# Antibody substitutions against a DUF4288 domain-containing protein

The target is a DUF4288 domain-containing protein from Streptomycetaceae.

Target sequence: MSAYHYIFVRPGFPRDRLVRDISEACGAELMSTEDEFIDCAASLGHAAVEVEFTHEYEDDHGMTFERYDSLLTVRDFGADPKRQEATARQIFENLSALGRYDLILVRDLQELLATSEAGGDDA

Starting Fv, with heavy (HC) and light (LC) chains each numbered sequentially: VH: QVQLVQSGAEVKKPGASVKVSCKASGYTFTDSLINWVRQAPGQGLEWMGDIDAENGETQYDKKFQGRVTMTRDTSISTAYMELSRLRSDDTAVYYCARANRPDYLRLLPDVWGQGTTVTVSS VL: DIQMTQSPSFLSASVGDRVTITCRASQGINNYLAWYQQKPEKAPKRLIYFASILDSGVPSRFSGSGSGTEFTLTISSLQPEDFATYYCQQHDVRPLTFGQGTKLEIK

Predicted structure:
Amino acid sequence: MSAYHYIFVRPGFPRDRLVRDISEACGAELMSTEDEFIDCAASLGHAAVEVEFTHEYEDDHGMTFERYDSLLTVRDFGADPKRQEATARQIFENLSALGRYDLILVRDLQELLATSEAGGDDA
Amino acid sequence: QVQLVQSGAEVKKPGASVKVSCKASGYTFTDSLINWVRQAPGQGLEWMGDIDAENGETQYDKKFQGRVTMTRDTSISTAYMELSRLRSDDTAVYYCARANRPDYLRLLPDVWGQGTTVTVSS
Amino acid sequence: DIQMTQSPSFLSASVGDRVTITCRASQGINNYLAWYQQKPEKAPKRLIYFASILDSGVPSRFSGSGSGTEFTLTISSLQPEDFATYYCQQHDVRPLTFGQGTKLEIK
Repeated sequence: MSAYHYIFVRPGFPRDRLVRDISEACGAELMSTEDEFIDCAASLGHAAVEVEFTHEYEDDHGMTFERYDSLLTVRDFGADPKRQEATARQIFENLSALGRYDLILVRDLQELLATSEAGGDDA
Repeated sequence: QVQLVQSGAEVKKPGASVKVSCKASGYTFTDSLINWVRQAPGQGLEWMGDIDAENGETQYDKKFQGRVTMTRDTSISTAYMELSRLRSDDTAVYYCARANRPDYLRLLPDVWGQGTTVTVSS
Repeated sequence: DIQMTQSPSFLSASVGDRVTITCRASQGINNYLAWYQQKPEKAPKRLIYFASILDSGVPSRFSGSGSGTEFTLTISSLQPEDFATYYCQQHDVRPLTFGQGTKLEIK
């Protein structure tokens, strides 16, 4: 079982806006991978941020994964769980501040750490 | 052509130090993480550590902590590994290997130097 | 640290045979597993990463599979130039760790 931090994101489209927003939130440029597992990724030096535009996680542990289109995985290269969480929380907060995404921050797909919802109805 | 060229073979006595160089060409050196991996005769591959070519930050395997120093000189696109207080069981081929963009493969070497044989004997 | 264990350590086979080498991780590494080929007096050459993605220029007779803790490298029709030692390496976290190697000899 992987001990990563995850940020689930809705909406996951348009993809180029999502990519730009995540790149800004990370302070690093996402690069397309063209592989079947990770759609794009960036390195923050100490960690990778890996993006899947769609995911197949079913609702579990009281978390509504199916509501969210896209997924970011934060993987600390030193396996440092406190640093990994701090990194993930910063990205989550930066995305939340944009005001256009519904988000959840999850530890190990088992523990909900934070939620954020975009503002009310568009005028 | 991406290439890593290492310094030549060394023969050392126990207690001495060795410094191996690794000159990069064909890509932007500061985009890479340079790994150092050794292989004792008839043995497998053993990771020693890495250095971020951009900022000089290092990570060492605990086995070598206190004996290894990794550095780089960005003006000549060269990484260095120095191993001190050599013992006979440090006899090995020492490789440099880069991990480059894309960043999610940061821990995955793709291009290897030719290796530097270091022999430690009395 | 994540320990990587290969089996078998030594394998003898004939040209045209199907060969399978196994690698086990001491904990889950998702699909962050690479395979290397090393010929005598040469540096290792990467064949596969992400458990199954073939590097550019690697013959299609090489394939990889697995996830989590168990992984395999398969050579579907062994060729004389495949005489080498093969290593797995996890690329999930530091320290980078390698399997002990599988020496493949051609009969």

All structures and binding outcomes here are computed predictions, not measurements.

## Candidate 1: HC Tyr103, LC Val94

Tyrosine goes in place of HC Asp103, which rests against target Ser43, and valine in place of LC Arg94, whose backbone hydrogen-bonds to that of target Phe77. Predicted affinity falls. The complex is too uncertain to show why, and the starting design remains the parent.

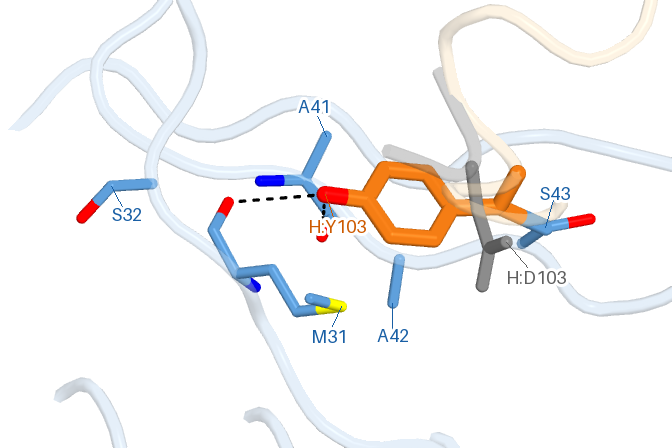
Tyrosine (orange) in place of HC Asp103 (gray), with target Ala41, Ala42 and Ser43 (blue). Only one of the repeated predictions is pictured each time, with dashes for its possible hydrogen bonds; the text follows the consensus of the predictions, so the two can differ.

## Candidate 2: HC Gly106, LC Pro32

This candidate has glycine in place of HC Arg106, which contacts target Phe77, and proline in place of LC Tyr32, which lies against target Tyr4 and Arg75 and hydrogen-bonds to Glu50. Predicted affinity falls, and no reliable binding geometry emerges. Glycine loosens a backbone and proline constrains it, so either loop might change shape.

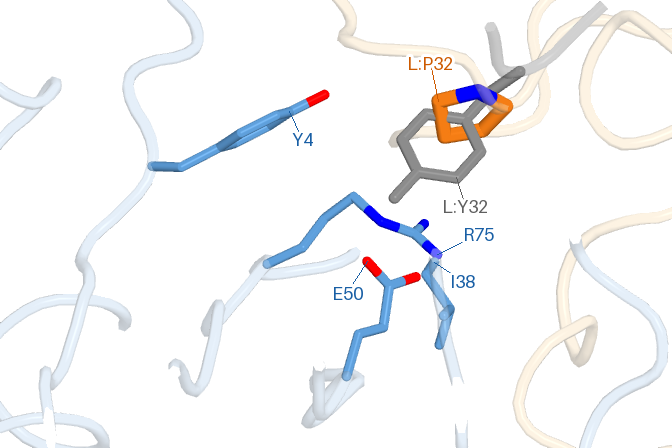
Proline in place of LC Tyr32, with target Tyr4, Glu50 and Arg75.

## Candidate 3: HC Gly106, LC Asp30, LC Tyr94

Glycine in place of HC Arg106 and tyrosine in place of LC Arg94 alter partners of target Phe77. Aspartate goes in place of LC Asn30, which grazes target Ser2 and Tyr4. Predicted affinity falls, with no dependable contacts to explain it.

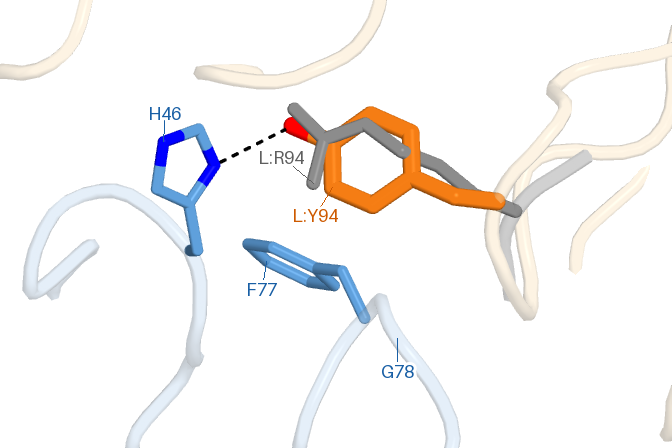
Tyrosine in place of LC Arg94, with target Phe77 and Gly78.

## Candidate 4: HC Arg104, LC Asp32, LC Leu50

Arginine goes in place of HC Tyr104, which contacts target Thr33 and Ala41 and hydrogen-bonds to Asp35 and the Arg75 backbone. With it come aspartate in place of LC Tyr32, beside target Glu50, and leucine in place of LC Phe50, against target Asp35 and Ile38. Predicted affinity falls. The geometry is unresolved, but lost aromatic surface or repulsion from target Glu50 could contribute.

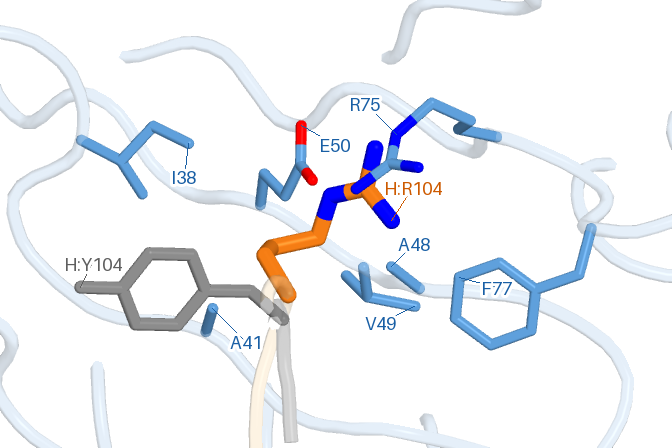
Arginine in place of HC Tyr104, overlaid on the parent's pose, with target Ala41, Glu50 and Arg75.

## Candidate 5: HC Asn106, HC Asp107, LC Gln31

Asparagine in place of HC Arg106 and aspartate in place of HC Leu107 change side chains lying against target Phe77. Glutamine goes in place of LC Asn31, which contacts target Phe37. Predicted affinity falls. Short polar groups may cover a phenyl ring poorly, though no trustworthy structure confirms this.

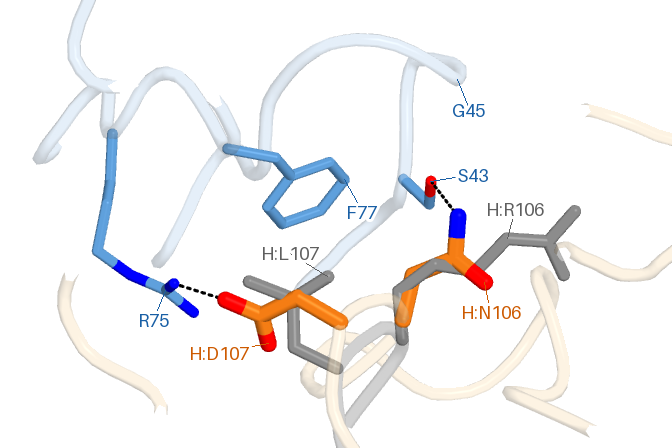
Substituted HC Asn106 and Asp107, with target Gly45 and Phe77.

## Candidate 6: HC Leu104, LC Val28, LC Tyr30

Leucine goes in place of HC Tyr104, a hydrogen-bond partner of target Asp35. Valine in place of LC Gly28 and tyrosine in place of LC Asn30 alter light contacts with the target's N-terminal residues. Predicted affinity falls. The binding mode is unclear, leaving the missing HC Tyr104 ring and hydroxyl as only one possible cause.

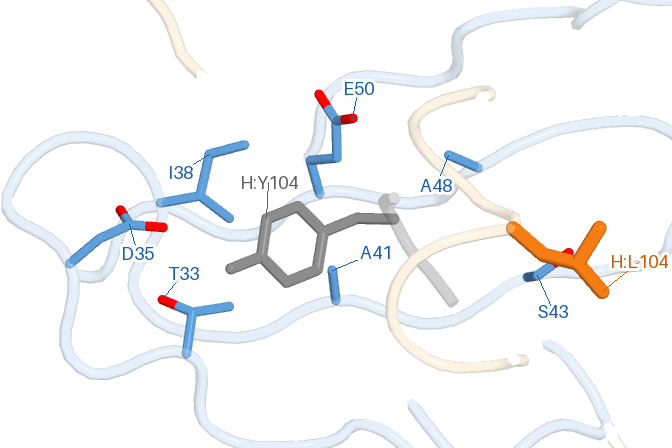
Leucine in place of HC Tyr104, overlaid on the parent's pose, with target Thr33, Asp35 and Ala41.

## Candidate 7: HC Met103, LC Tyr94

Methionine goes in place of HC Asp103, against target Ser43, and tyrosine in place of LC Arg94, the backbone partner of target Phe77. Predicted affinity holds about level, and the parent is kept.

HC Met103 only brushes target Ser43 and Phe77. LC Tyr94 retains the backbone bond and adds packing against target Phe77, while HC Arg106 and LC Tyr49 gain hydrogen bonds. Added contacts need not bring a net gain.

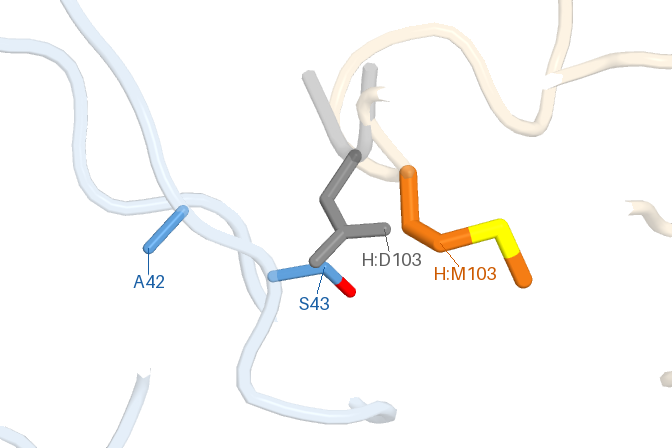
Methionine in place of HC Asp103, with target Ala42 and Ser43.

## Candidate 8: LC Lys92, LC His94

Here lysine stands in place of LC Asp92, which hydrogen-bonds to target Tyr4 and Arg75, and histidine in place of LC Arg94, beside target Phe77. Predicted affinity falls. The antibody cannot be placed reliably, but a positive charge near target Arg75 is a plausible liability.

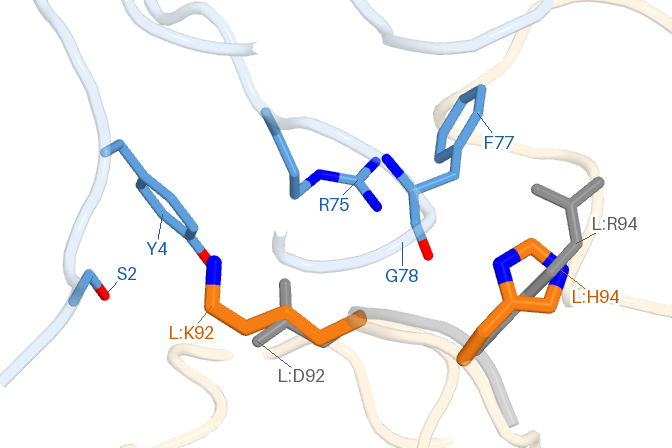
Substituted LC Lys92 and His94, overlaid on the parent's pose, with target Tyr4, Arg75 and Phe77.

## Candidate 9: HC Thr103, LC Tyr30, LC Val32

The substitutions are threonine in place of HC Asp103, tyrosine in place of LC Asn30 and valine in place of LC Tyr32, neighbors of target Ser43, Tyr4 and Glu50 respectively. Predicted affinity falls. The new contacts are unknown, though valine's side chain cannot hydrogen-bond to target Glu50.

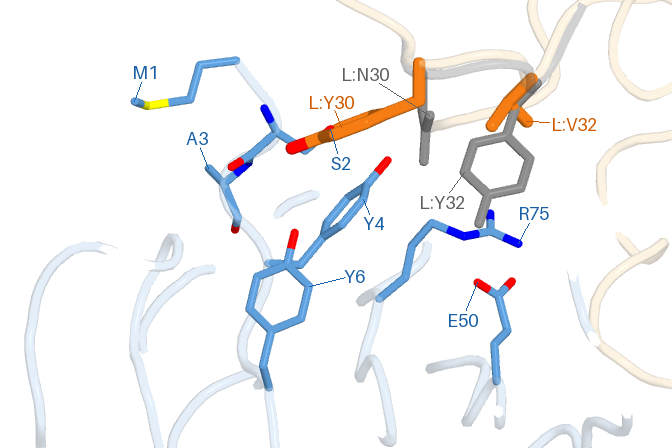
Substituted LC Tyr30 and Val32, overlaid on the parent's pose, with target Tyr4, Glu50 and Arg75.

## Candidate 10: LC Arg31, LC Lys32

Arginine goes in place of LC Asn31, against target Phe37, and lysine in place of LC Tyr32, which contacts target Tyr4, Glu50 and Arg75. Predicted affinity rises sharply, and this candidate becomes the parent.

LC Arg31 keeps the packing and forms a salt bridge with target Asp35. LC Lys32 pairs with target Glu50 while lying against the like-charged Arg75, which now forms a salt bridge with LC Asp92. LC Tyr49 and Ile53 also engage target Glu34. Charge pairing probably outweighs the loss of backbone hydrogen bonds to target Arg75 and of packing against Ile38, although neither substitution can be credited alone.

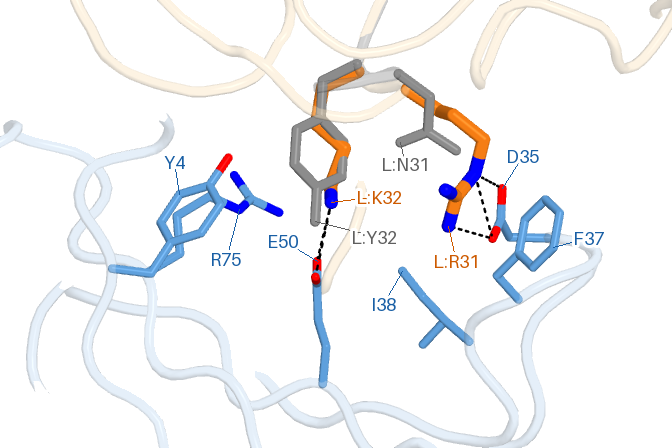
Substituted LC Arg31 and Lys32, with target Asp35, Phe37, Glu50 and Arg75.

## Candidate 11: LC Val29, LC Glu32, LC Tyr94

Valine goes in place of LC Ile29, which skims target Ser2 and Tyr4; glutamate in place of LC Lys32, paired with target Glu50; and tyrosine in place of LC Arg94, beside target Phe77. Against the new parent, predicted affinity falls.

LC Glu32 forms a salt bridge with target Arg75 but sits near Glu50, suggesting that satisfying the acid matters more. LC Tyr94 adds packing against target Phe77, while LC Val29 and Asp92 lose some contact with target Tyr4.

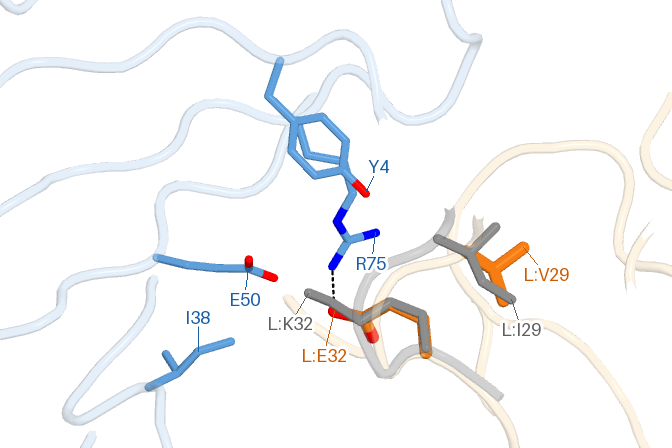
Substituted LC Val29 and Glu32, with target Tyr4, Glu50 and Arg75.

## Candidate 12: LC Tyr91, LC Asn94

This candidate has tyrosine in place of LC His91, in faint contact with target Arg75, and asparagine in place of LC Arg94, beside target Phe77. Predicted affinity falls steeply. Without a credible complex, the cause stays open.

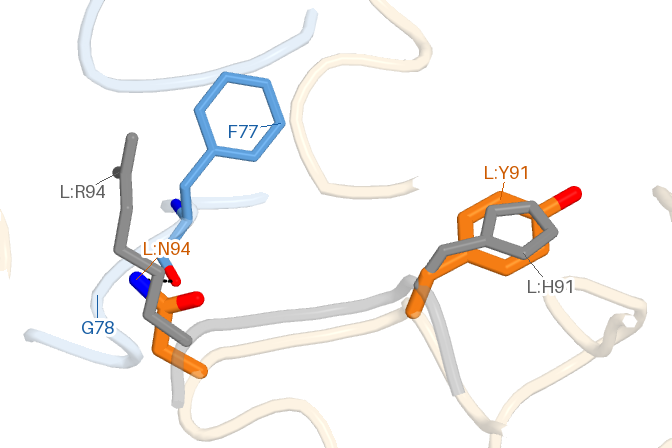
Substituted LC Tyr91 and Asn94, with target Phe77 and Gly78.

## Candidate 13: LC Ile31, LC Ile94

Isoleucine goes in place of both LC Arg31, which contacts target Asp35 and Phe37, and LC Arg94, beside target Phe77. A large fall in predicted affinity follows. The arrangement is uncertain, but losing the salt bridge to target Asp35 may contribute.

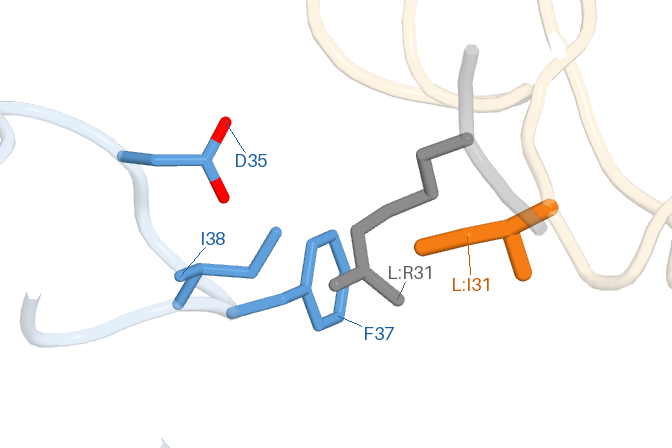
Isoleucine in place of LC Arg31, with target Asp35 and Phe37.

## Candidate 14: HC Tyr103, LC Trp31

Tyrosine goes in place of HC Asp103, against target Ser43, and tryptophan in place of LC Arg31, paired with target Asp35. Predicted affinity falls sharply. No firm structure results, but as with isoleucine, hydrophobic bulk may be a poor exchange for charge.

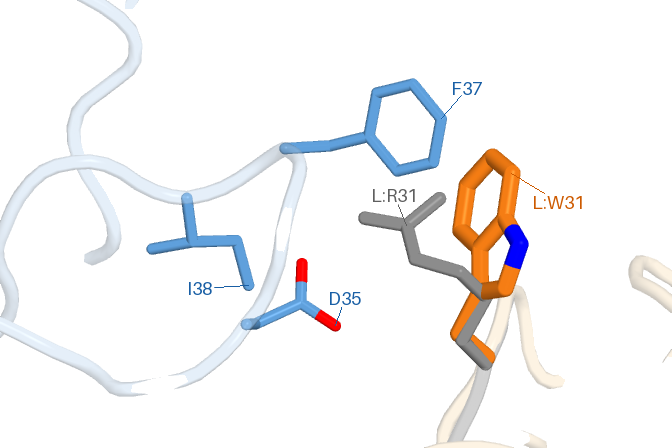
Tryptophan in place of LC Arg31, overlaid on the parent's pose, with target Asp35 and Phe37.

## Candidate 15: LC Thr30, LC Tyr50, LC Val94

Threonine in place of LC Asn30, tyrosine in place of LC Phe50 and valine in place of LC Arg94 alter partners of target Tyr4, Asp35 and Phe77 respectively. Predicted affinity falls far below the parent's, and the complex is too poorly defined to assign a cause.

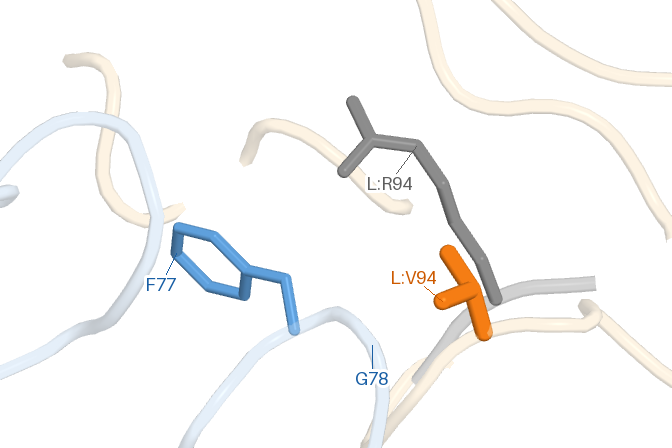
Valine in place of LC Arg94, with target Phe77 and Gly78.

## Candidate 16: HC Asp102, LC Thr30, LC Thr55

Threonine goes in place of LC Asn30, against target Tyr4. Aspartate in place of HC Pro102 and threonine in place of LC Asp55 change residues without persistent target contact. Predicted affinity rises greatly, making this the parent.

LC Thr30 keeps the packing and adds a hydrogen bond to target Tyr4. HC Asp102 merely grazes target Ser43, and LC Thr55 stays out of contact. HC Tyr104 gains contacts with target Glu50 and Arg75, and HC Arg106 bonds to the target Gly45 backbone, while HC Asp103 loses its packing. Removing proline may let this loop settle differently. LC Thr30 also appears in candidate 15, so it does not guarantee a gain.

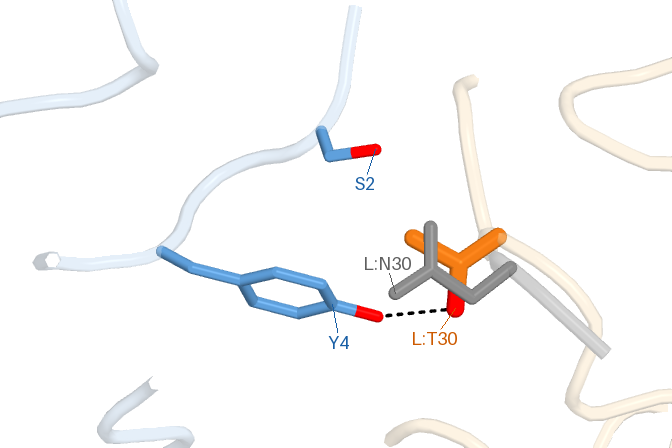
Threonine in place of LC Asn30, with target Ser2 and Tyr4.

## Candidate 17: LC Tyr32, LC Tyr94

Tyrosine goes in place of both LC Lys32, paired with target Glu50, and LC Arg94, beside target Phe77. Predicted affinity falls.

LC Tyr32 lies against target Tyr4 and Arg75 and hydrogen-bonds to Glu50 and Arg75, while LC Tyr94 adds packing against target Phe77. These contacts apparently do not repay the lost salt bridge, though either substitution could be responsible.

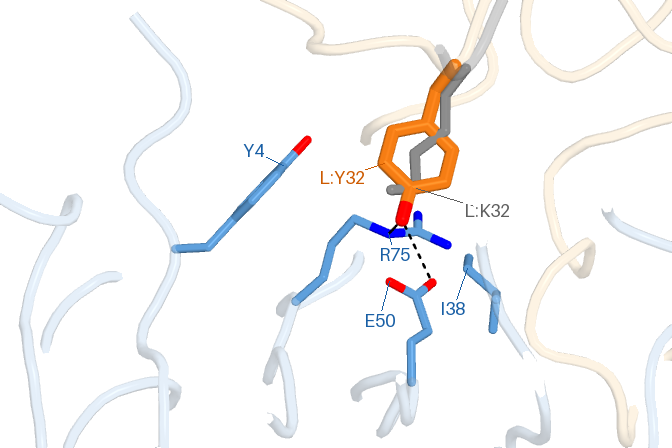
Tyrosine in place of LC Lys32, with target Tyr4, Glu50 and Arg75.

## The design with HC Asp102 and LC Thr30, Arg31, Lys32 and Thr55

Candidate 16 is the best overall, with a confidently modelled interface and predicted affinity far above the starting design's.

Final sequence: VH: QVQLVQSGAEVKKPGASVKVSCKASGYTFTDSLINWVRQAPGQGLEWMGDIDAENGETQYDKKFQGRVTMTRDTSISTAYMELSRLRSDDTAVYYCARANRDDYLRLLPDVWGQGTTVTVSS VL: DIQMTQSPSFLSASVGDRVTITCRASQGITRKLAWYQQKPEKAPKRLIYFASILTSGVPSRFSGSGSGTEFTLTISSLQPEDFATYYCQQHDVRPLTFGQGTKLEIK

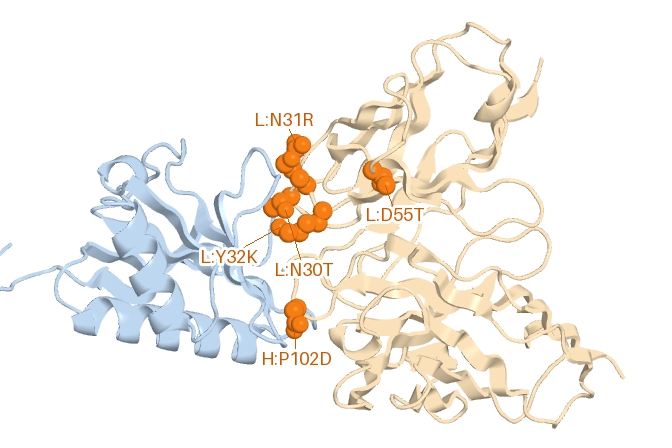
The final complex, with the target pale blue, the binder pale orange and side chains differing from the start as orange spheres.

The predictions favor positive side chains at LC 31 and 32, facing the target's acidic surface. LC Lys32 pairs with target Glu50. LC Arg31 rests against target Phe37, although its salt bridge to Asp35 is not seen in the final complex. They also favor an acid at LC 92 for target Arg75, and a small hydrogen-bonding residue at LC 30 for target Tyr4.

Packing comes from aromatic rings at HC 104 (target Thr33, Ala41 and Glu50) and LC 50 (target Asp35 and Ile38), and from long or hydrophobic side chains at HC 106 and 107 (target Phe77). LC Arg94 holds target Phe77 through its backbone, and no candidate replacing it raises predicted affinity.

Because every substitution comes with others, these preferences are inferences. The predictions argue against an acid at LC 32, a base at LC 92, hydrophobic replacements for LC Arg31, and trimming the side chains that cover target Phe77.